User: The target is a cold-shock protein: MATGTVKWFNATKGFGFIQPDAGGADVFVHISAVERAGLRSLADGQKVSYEVEQDRRTGKSSAGNLQAI

The starting antibody Fv, numbered sequentially along each chain (H: heavy, L: light, target residues unprefixed), is: VH: QVQLQESGPGLVKPSETLSLTCSVSGGSVRDHSATWIRQPPGKGLEWVGYIFNKRRKNYNPSLKSRITISVAPSKNHFSLELTSMTAADTAVYYCARANYEDESGSYYWGQGTLVTVSS VL: DIVMTQSPVSLPVTPGEPASISCNSSQSLLHSGGVNDLDWYLQKPGQSPKLMIYLASNRDFGVPDRFSGSGSGTDFTLKISRVEAEDVGVYYCMQDKQGTMTFGPGTRVDIK

Predicted starting complex, target first:
């Protein structure tokens, strides 16, 4: 489990990025993960906890198991 | 290899309703933003609206009362209905779907379909 | 509602020379995280629009490095360092920050 701050989220495009508290590369977050967490959207600067997941087909990482904190 | 194709009538009479369908292949409409944009001949691009998973949608305020956008995930389609058509609605209509695998915020665009409003 | 403007309306260029296109938004497109939610599209004759620059300054895949984007907040610029014949078309800036999608009116680039 990791924590971070929403750097940018665009609900029209359906994705954004989380800046990890631990540092490193920004973490991609898709709106489907936001909706699975029961959230309507993410706001710039919002604090979240998440797990880094890998898409086995593409190899790209994304945030899952999102929670507002 | 996601491909989008618009289909529907090329000619609509004034006051009637336009219905267009966008077919998505090589990818899914489910869990992606599905968008309509139009372009009157010789003019610029105008956003019509979008829908995401039947629940999240927004429409161009200047057209809002006349627009219905819907999605049929089981058929991998999404659609546009635009009521009370006038000559001002003559345009090429594009469908587009967001690409979540791409960090650019890109869209896959259809080739566009011309809709003419004429008696 | 965010109003987008562009200048010039038409830009005739000599091949090999630079070109510069301006875009202005009525409201800031800058997110608190430092990202500008402004994209540039090129529509070549007879084609659907194609993304060229995203988030103000990033080239899309396959876009030649003669294209560059800059600016922040409300003022943005697309530059072509050396215009080629294949660069002809209409360039649009676009924003979708506020849950609506708004295009600029377009800048027509032609070879003179």
């Amino acid at each position: 489990m990791a924590t971070g701050t929403v750097k940018w989220f665009n609900a029209t495009k359906g994705f954004g990025f989380i800046q990890p508290d631990a540092g490193g590369a920004d973490v991609f977050v898709h709106i489907s993960a936001v909706e699975r967490a029961g959230l309507r959207s993410l706001a710039d600067g919002q604090k979240v906890s998440y797990e880094v997941e890998q898409d086995r087909r593409t190899g790209k990482s994304s945030a899952g198991n999102l929670q507002a904190i | 290899q996601v491909q989008l194709q618009e289909s529907g009538p090329g000619l609509v009479k004034p006051s009637e309703t336009l219905s267009l369908t966008c077919s998505v292949s090589g990818g899914s409409v489910r869990d992606h933003s599905a968008t309509w944009i139009r372009q009157p001949p010789g003019k610029g691009l105008e956003w019509v609206g979008y829908i995401f998973n039947k629940r999240r949608k927004n429409y161009n305020p200047s057209l809002k009362s006349r627009i219905t956008i819907s999605v049929a995930p089981s058929k991998n389609h999404f659609s546009l209905e635009l009521t009370s058509m006038t000559a001002a609605d003559t345009a090429v209509y594009y469908c587009a779907r967001a690409n979540y695998e791409d960090e650019s915020g890109s869209y896959y665009w259809g080739q566009g379909t011309l809709v003419t409003v004429s008696s | 509602d965010i109003v987008m403007t562009q200048s010039p309306v038409s830009l005739p260029v000599t091949p090999g020379e630079p070109a510069s296109i301006s875009c202005n938004s009525s409201q800031s497109l800058l997110h608190s995280g430092g990202v500008n939610d402004l994209d540039w599209y090129l529509q070549k004759p007879g084609q659907s629009p194609k993304l060229m620059i995203y988030l103000a300054s990033n080239r899309d895949f396959g876009v030649p490095d003669r294209f560059s984007g800059s600016g922040s907040g409300t003022d943005f610029t697309l530059k072509i360092s050396r215009v080629e014949a294949e660069d002809v078309g209409v360039y649009y800036c676009m924003q979708d920050k506020q849950g609506t999608m708004t295009f600029g009116p377009g800048t027509r680039v032609d070879i003179k």

All structures and binding effects here are computed predictions, not measurements.

H:Phe52 rests against His30 and Ile31, and the L:Ser32 backbone hydrogen-bonds to Asp44. Is H:F52Y + L:S32Y bad news for binding?

Expert: No, the prediction is neutral, so the starting design remains the parent. H:Tyr52 trades His30 for Glu35. L:Tyr32 keeps the backbone bond and lies against Thr5, Lys7, Asp44 and Gly45, while H:Tyr100 loses Phe28. Gains and losses may cancel.

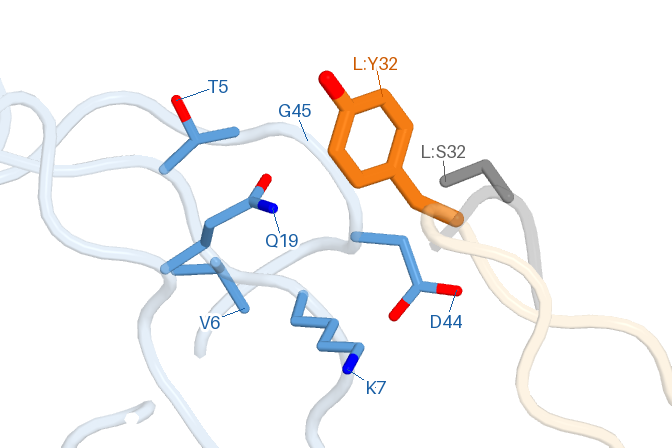
L:S32Y near Thr5, Lys7 and Asp44, with the old side chain gray, the new one orange and target residues blue. In every panel, a dashed line is a polar contact in that particular model; only those that persist from model to model count as bonds in the text.

User: L:Asp37 hydrogen-bonds to Asn10 and salt-bridges Lys13, while L:Gly99 grazes Thr12. How's binding affected by L:D37T + L:G99Y?

Expert: Negatively, by prediction, so the parent stays. No reliable pose emerges, leaving the cause unclear.

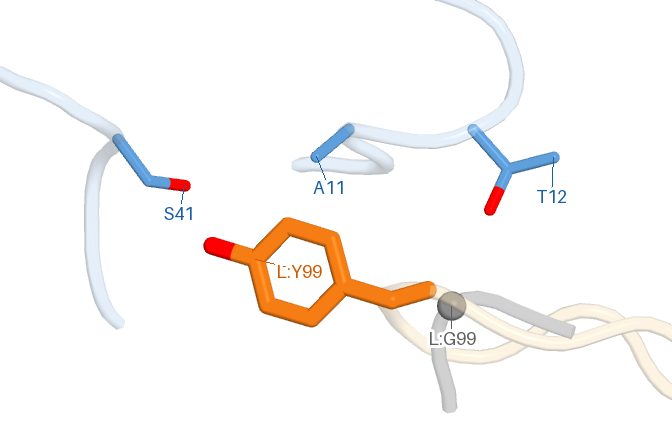
L:G99Y with Ala11, Thr12 and Ser41.

User: H:Arg56 touches Ile31, salt-bridges Glu35 and hydrogen-bonds to the Arg40 backbone; L:Gly33 skims Lys7. Does H:R56K + L:G33E bring stronger binding than the parent's?

Expert: No, predicted binding weakens. H:Lys56 retains only Ile31, L:Glu33 meets Lys7, and H:Glu101 loses its bond to Lys60. Reduced contact around Glu35 and Arg40 may be responsible, though neither mutation is isolated.

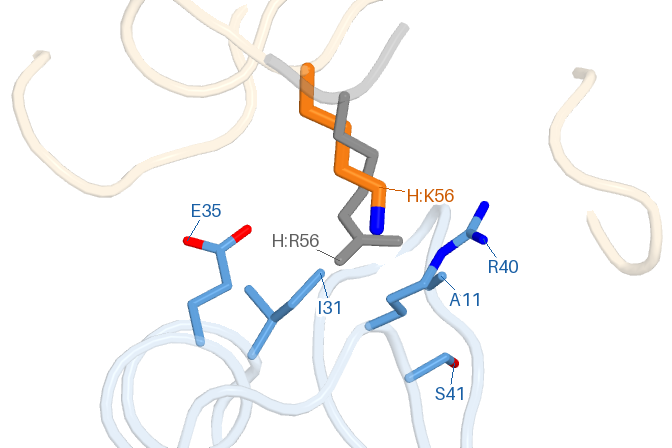
H:R56K with Ile31, Glu35 and Arg40.

User: H:Arg55 also salt-bridges Glu35. Say what H:R55K does to the interaction.

Expert: Nothing notable; the modelled interaction holds and the parent stays. The lysine makes no lasting contact, suggesting this bridge is dispensable.

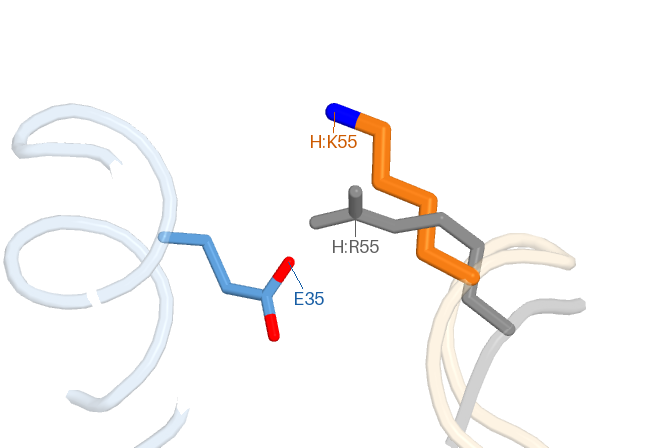
H:R55K with Glu35.

User: H:F52L + L:D37I replaces the ring on His30 and Ile31 and the carboxylate on Asn10 and Lys13. Real talk, is that bad news?

Expert: No, predicted binding is about level, and the parent is kept. H:Leu52 only brushes Lys13, Gly14 and Ile31, and L:Ile37 hardly reaches Asn10. Lys13 loses its bridge to L:Asp39 but gains a bond to the H:Gly105 backbone, which may partly compensate.

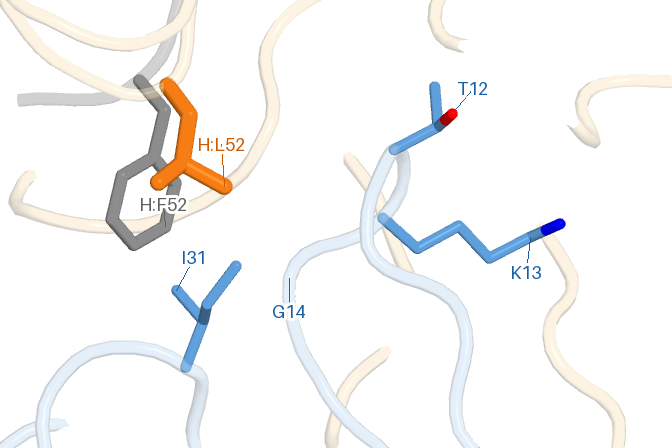
H:F52L with Lys13, Gly14 and Ile31, the old binder overlaid on the new pose.

User: H:Gly105, in CDR-H3, lightly touches Lys13 and Phe15. How's binding affected by H:G105N?

Expert: It isn't, really, in the prediction, so the glycine stays. H:Asn105 settles against Phe15 and new bonds to Arg57 and His30 appear elsewhere, perhaps offset by lost contacts with Lys60, Phe17 and Asn10.

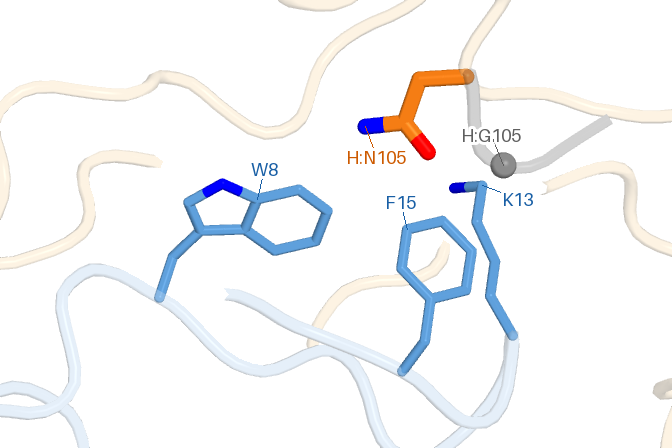
H:G105N with Trp8, Lys13 and Phe15.

User: H:R56F replaces the CDR-H2 arginine contacting Ile31, Glu35 and Arg40. Does it bring stronger binding?

Expert: Yes, stronger binding is predicted, and this variant becomes the parent. H:Phe56 lies against all three residues, and H:Asn53 gains a hydrogen bond to Glu35. Even charged side chains have nonpolar stems, so covering this helix and its adjoining loop probably matters more than pairing charges.

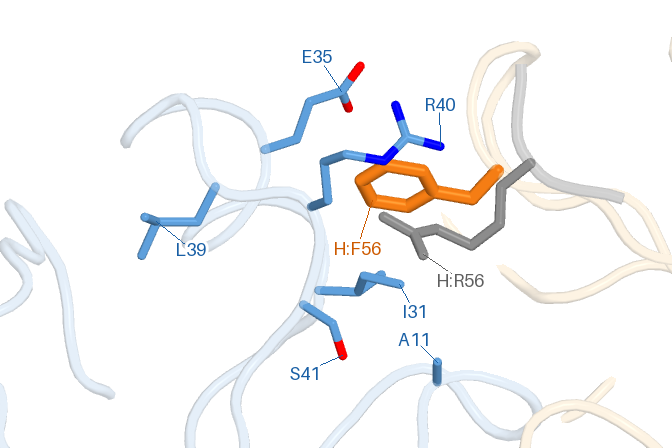
H:R56F with Ile31, Glu35, Leu39 and Arg40.

User: The H:Asp31 backbone bonds to His30. L:Asp96 hydrogen-bonds to Asn10 and Thr12 and salt-bridges Lys13. Say what H:D31Y + L:D96L does to the interaction.

Expert: It greatly loosens the modelled interaction. H:Tyr31 preserves the backbone bond. L:Leu96 still touches all three partners but cannot balance the charge on Lys13. That is the likelier cause, though the tyrosine could contribute.

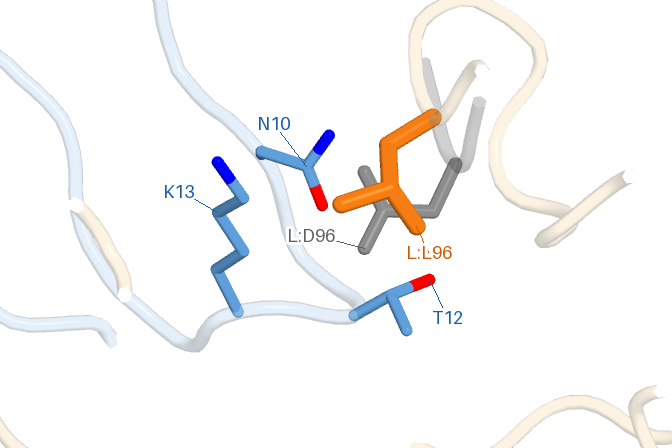
L:D96L with Asn10, Thr12 and Lys13.

User: H:Glu101 touches Thr58 and bonds through its backbone to Lys60; H:Gly105 skims Lys13 and Phe15. Is H:E101Y + H:G105N bad news?

Expert: Yes, predicted binding suffers. H:Tyr101 sits on Phe15 and Phe17 and H:Asn105 on Lys13, while H:Glu103 loses Phe17 and Phe28. H:G105N alone is neutral in the earlier parent, so the tyrosine or the combination probably unsettles the loop.

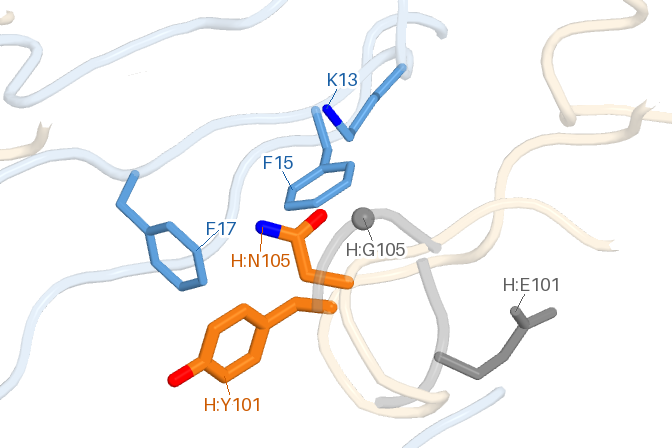
H:E101Y + H:G105N with Lys13, Phe15 and Phe17, the old binder overlaid on the new pose.

User: H:Ser33, in CDR-H1, hydrogen-bonds to the Thr12 backbone. How's binding affected by H:S33I?

Expert: Positively, by prediction, and the mutation joins H:R56F in the parent. H:Ile33 gives up that bond and nestles against Thr12 and Gly14. Glycine has no side chain, plausibly leaving room for a branched hydrophobic group.

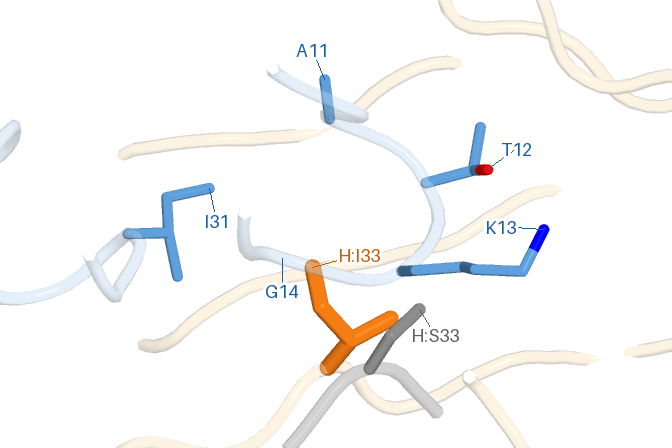
H:S33I with Thr12, Lys13 and Gly14.

User: H:Tyr107 now hydrogen-bonds to the Thr12 backbone. Does H:Y107D bring stronger binding than the parent's?

Expert: No, computed binding weakens sharply. The aspartate finds no stable contact and the pose shifts, costing contacts with Ala11, Lys13 and Gly14. It is probably too short, and it lacks tyrosine's hydrogen-bond donor.

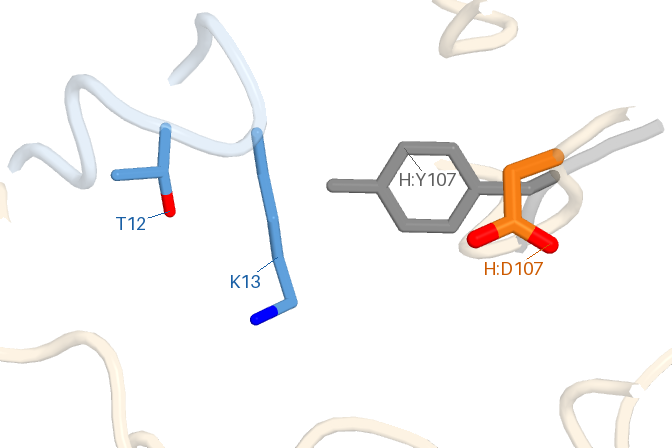
H:Y107D with Thr12 and Lys13.

User: H:Ile33 covers Thr12 and Gly14, and H:Asn53 bonds to Glu35. Say what H:I33Y + H:N53D does.

Expert: It severely loosens the predicted interaction. With no trustworthy pose, any reason is conjecture: tyrosine may be too bulky, or aspartate may repel Glu35.

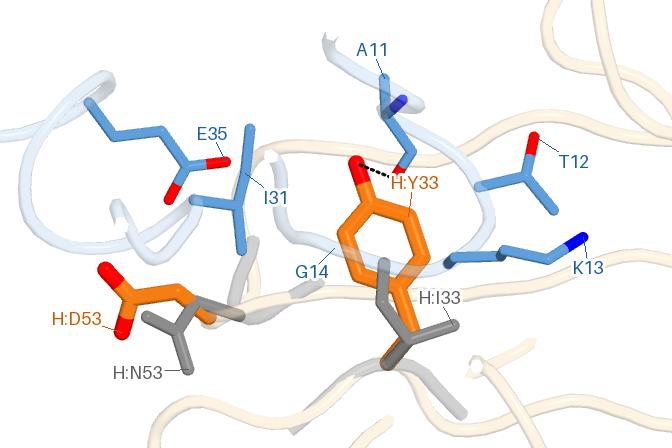
H:I33Y + H:N53D with Thr12, Gly14 and Glu35.

User: H:Y107W puts a larger aromatic where tyrosine bonds to the Thr12 backbone. Is it bad news for binding?

Expert: Yes, binding is expected to suffer. H:Trp107 touches Thr12 without the hydrogen bond, suggesting that a ring only partly substitutes for a well-placed hydroxyl.

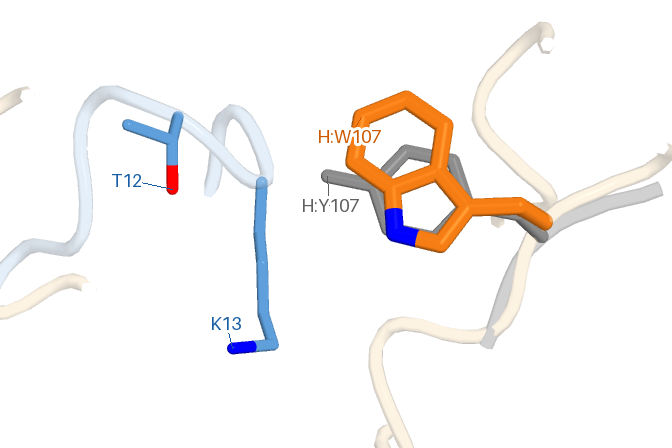
H:Y107W with Thr12 and Lys13.

User: H:Ala98 only just reaches Lys13. How's binding affected by H:A98D?

Expert: Very negatively, in the prediction. The antibody adopts a different pose, with H:Asp98 grazing Trp8 instead of pairing with Lys13. The original arrangement may have no room for a larger, charged group here.

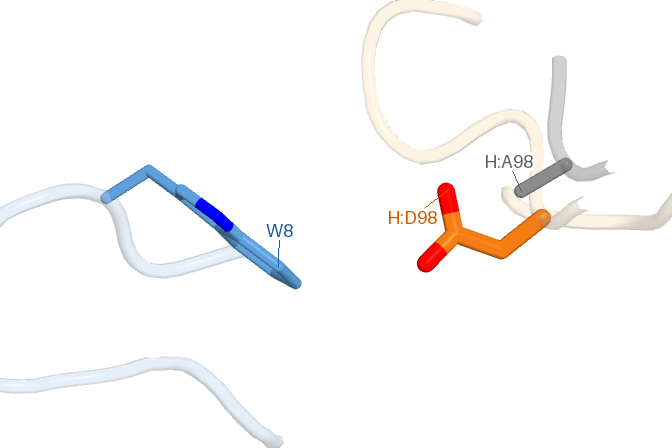
H:A98D with Trp8, the old binder overlaid on the new pose.

User: L:Asp39 salt-bridges Lys13. Does L:D39R bring stronger binding?

Expert: No, predicted binding is far weaker, and no dependable pose emerges. Reversing the charge presumably turns attraction to Lys13 into repulsion while adding bulk.

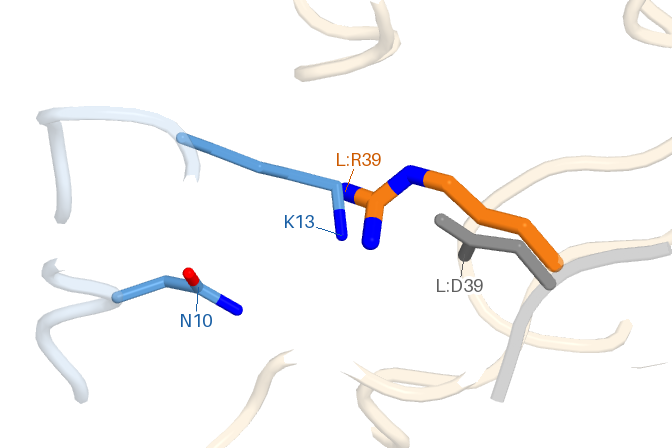
L:D39R with Asn10 and Lys13, the variant overlaid on the parent's pose.

User: H:Asn53 hydrogen-bonds to Glu35, and H:Glu103 lies on Phe17 and Phe28. Say what H:N53S + H:E103Y does to the interaction.

Expert: It tightens the modelled interaction, and both mutations are kept. H:Ser53 retains the Glu35 bond, H:Tyr103 covers the same phenylalanines, and H:Asp31 regains a backbone bond to His30. A ring likely suits these aromatic strands better than a carboxylate, but neither mutation can be credited alone.

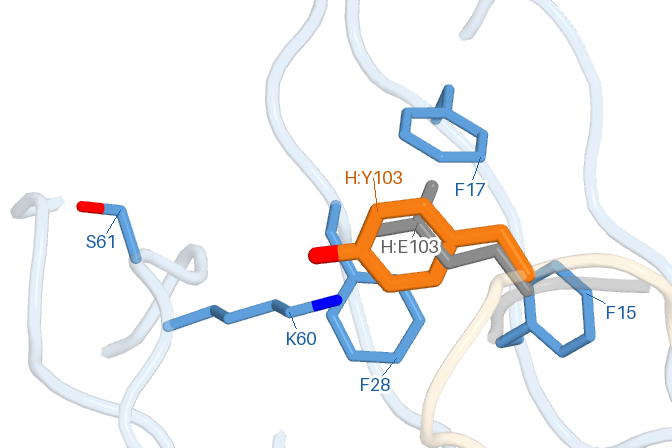
H:E103Y with Phe15, Phe17 and Phe28.

User: Which design is best overall?

Expert: The one carrying H:S33I + H:N53S + H:R56F + H:E103Y, predicted to bind far better than the start: VH: QVQLQESGPGLVKPSETLSLTCSVSGGSVRDHIATWIRQPPGKGLEWVGYIFSKRFKNYNPSLKSRITISVAPSKNHFSLELTSMTAADTAVYYCARANYEDYSGSYYWGQGTLVTVSS VL: DIVMTQSPVSLPVTPGEPASISCNSSQSLLHSGGVNDLDWYLQKPGQSPKLMIYLASNRDFGVPDRFSGSGSGTDFTLKISRVEAEDVGVYYCMQDKQGTMTFGPGTRVDIK

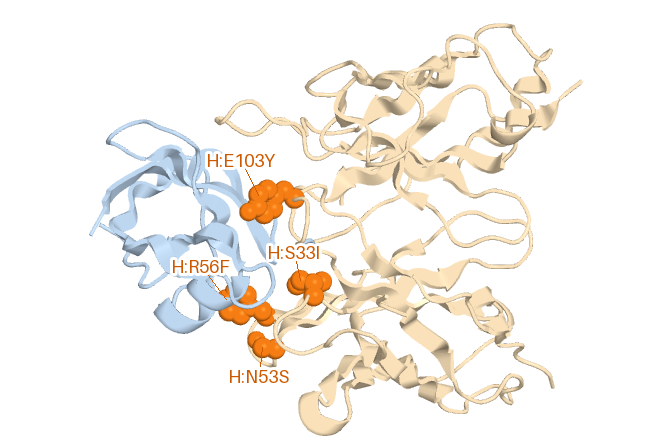
The final complex, with the target pale blue, the binder pale orange and the changed side chains as orange spheres.

User: What does this target want from a binder?

Expert: The predictions favor a polar grip on the stretch from Asn10 to Lys13: aspartates at L:39 and L:96 for Lys13, and tyrosine at H:107 for the Thr12 backbone. Around it they favor nonpolar coverage, with isoleucine at H:33 over Thr12 and Gly14, and phenylalanine at H:56 over Ile31, Val34, Glu35 and Arg40. Tyrosine at H:103, on Phe17 and Phe28, is favored together with serine at H:53, a neutral donor to Glu35. L:His31 and L:Val35 cover Trp8, though no variant tests them.

The predictions argue against positive charge at L:39, aspartate at H:98 or H:107, and tryptophan at H:107. Leucine at L:96, aspartate at H:53, lysine at H:56 and tyrosine at H:33 or H:101 also look risky, but that evidence comes only from paired mutations.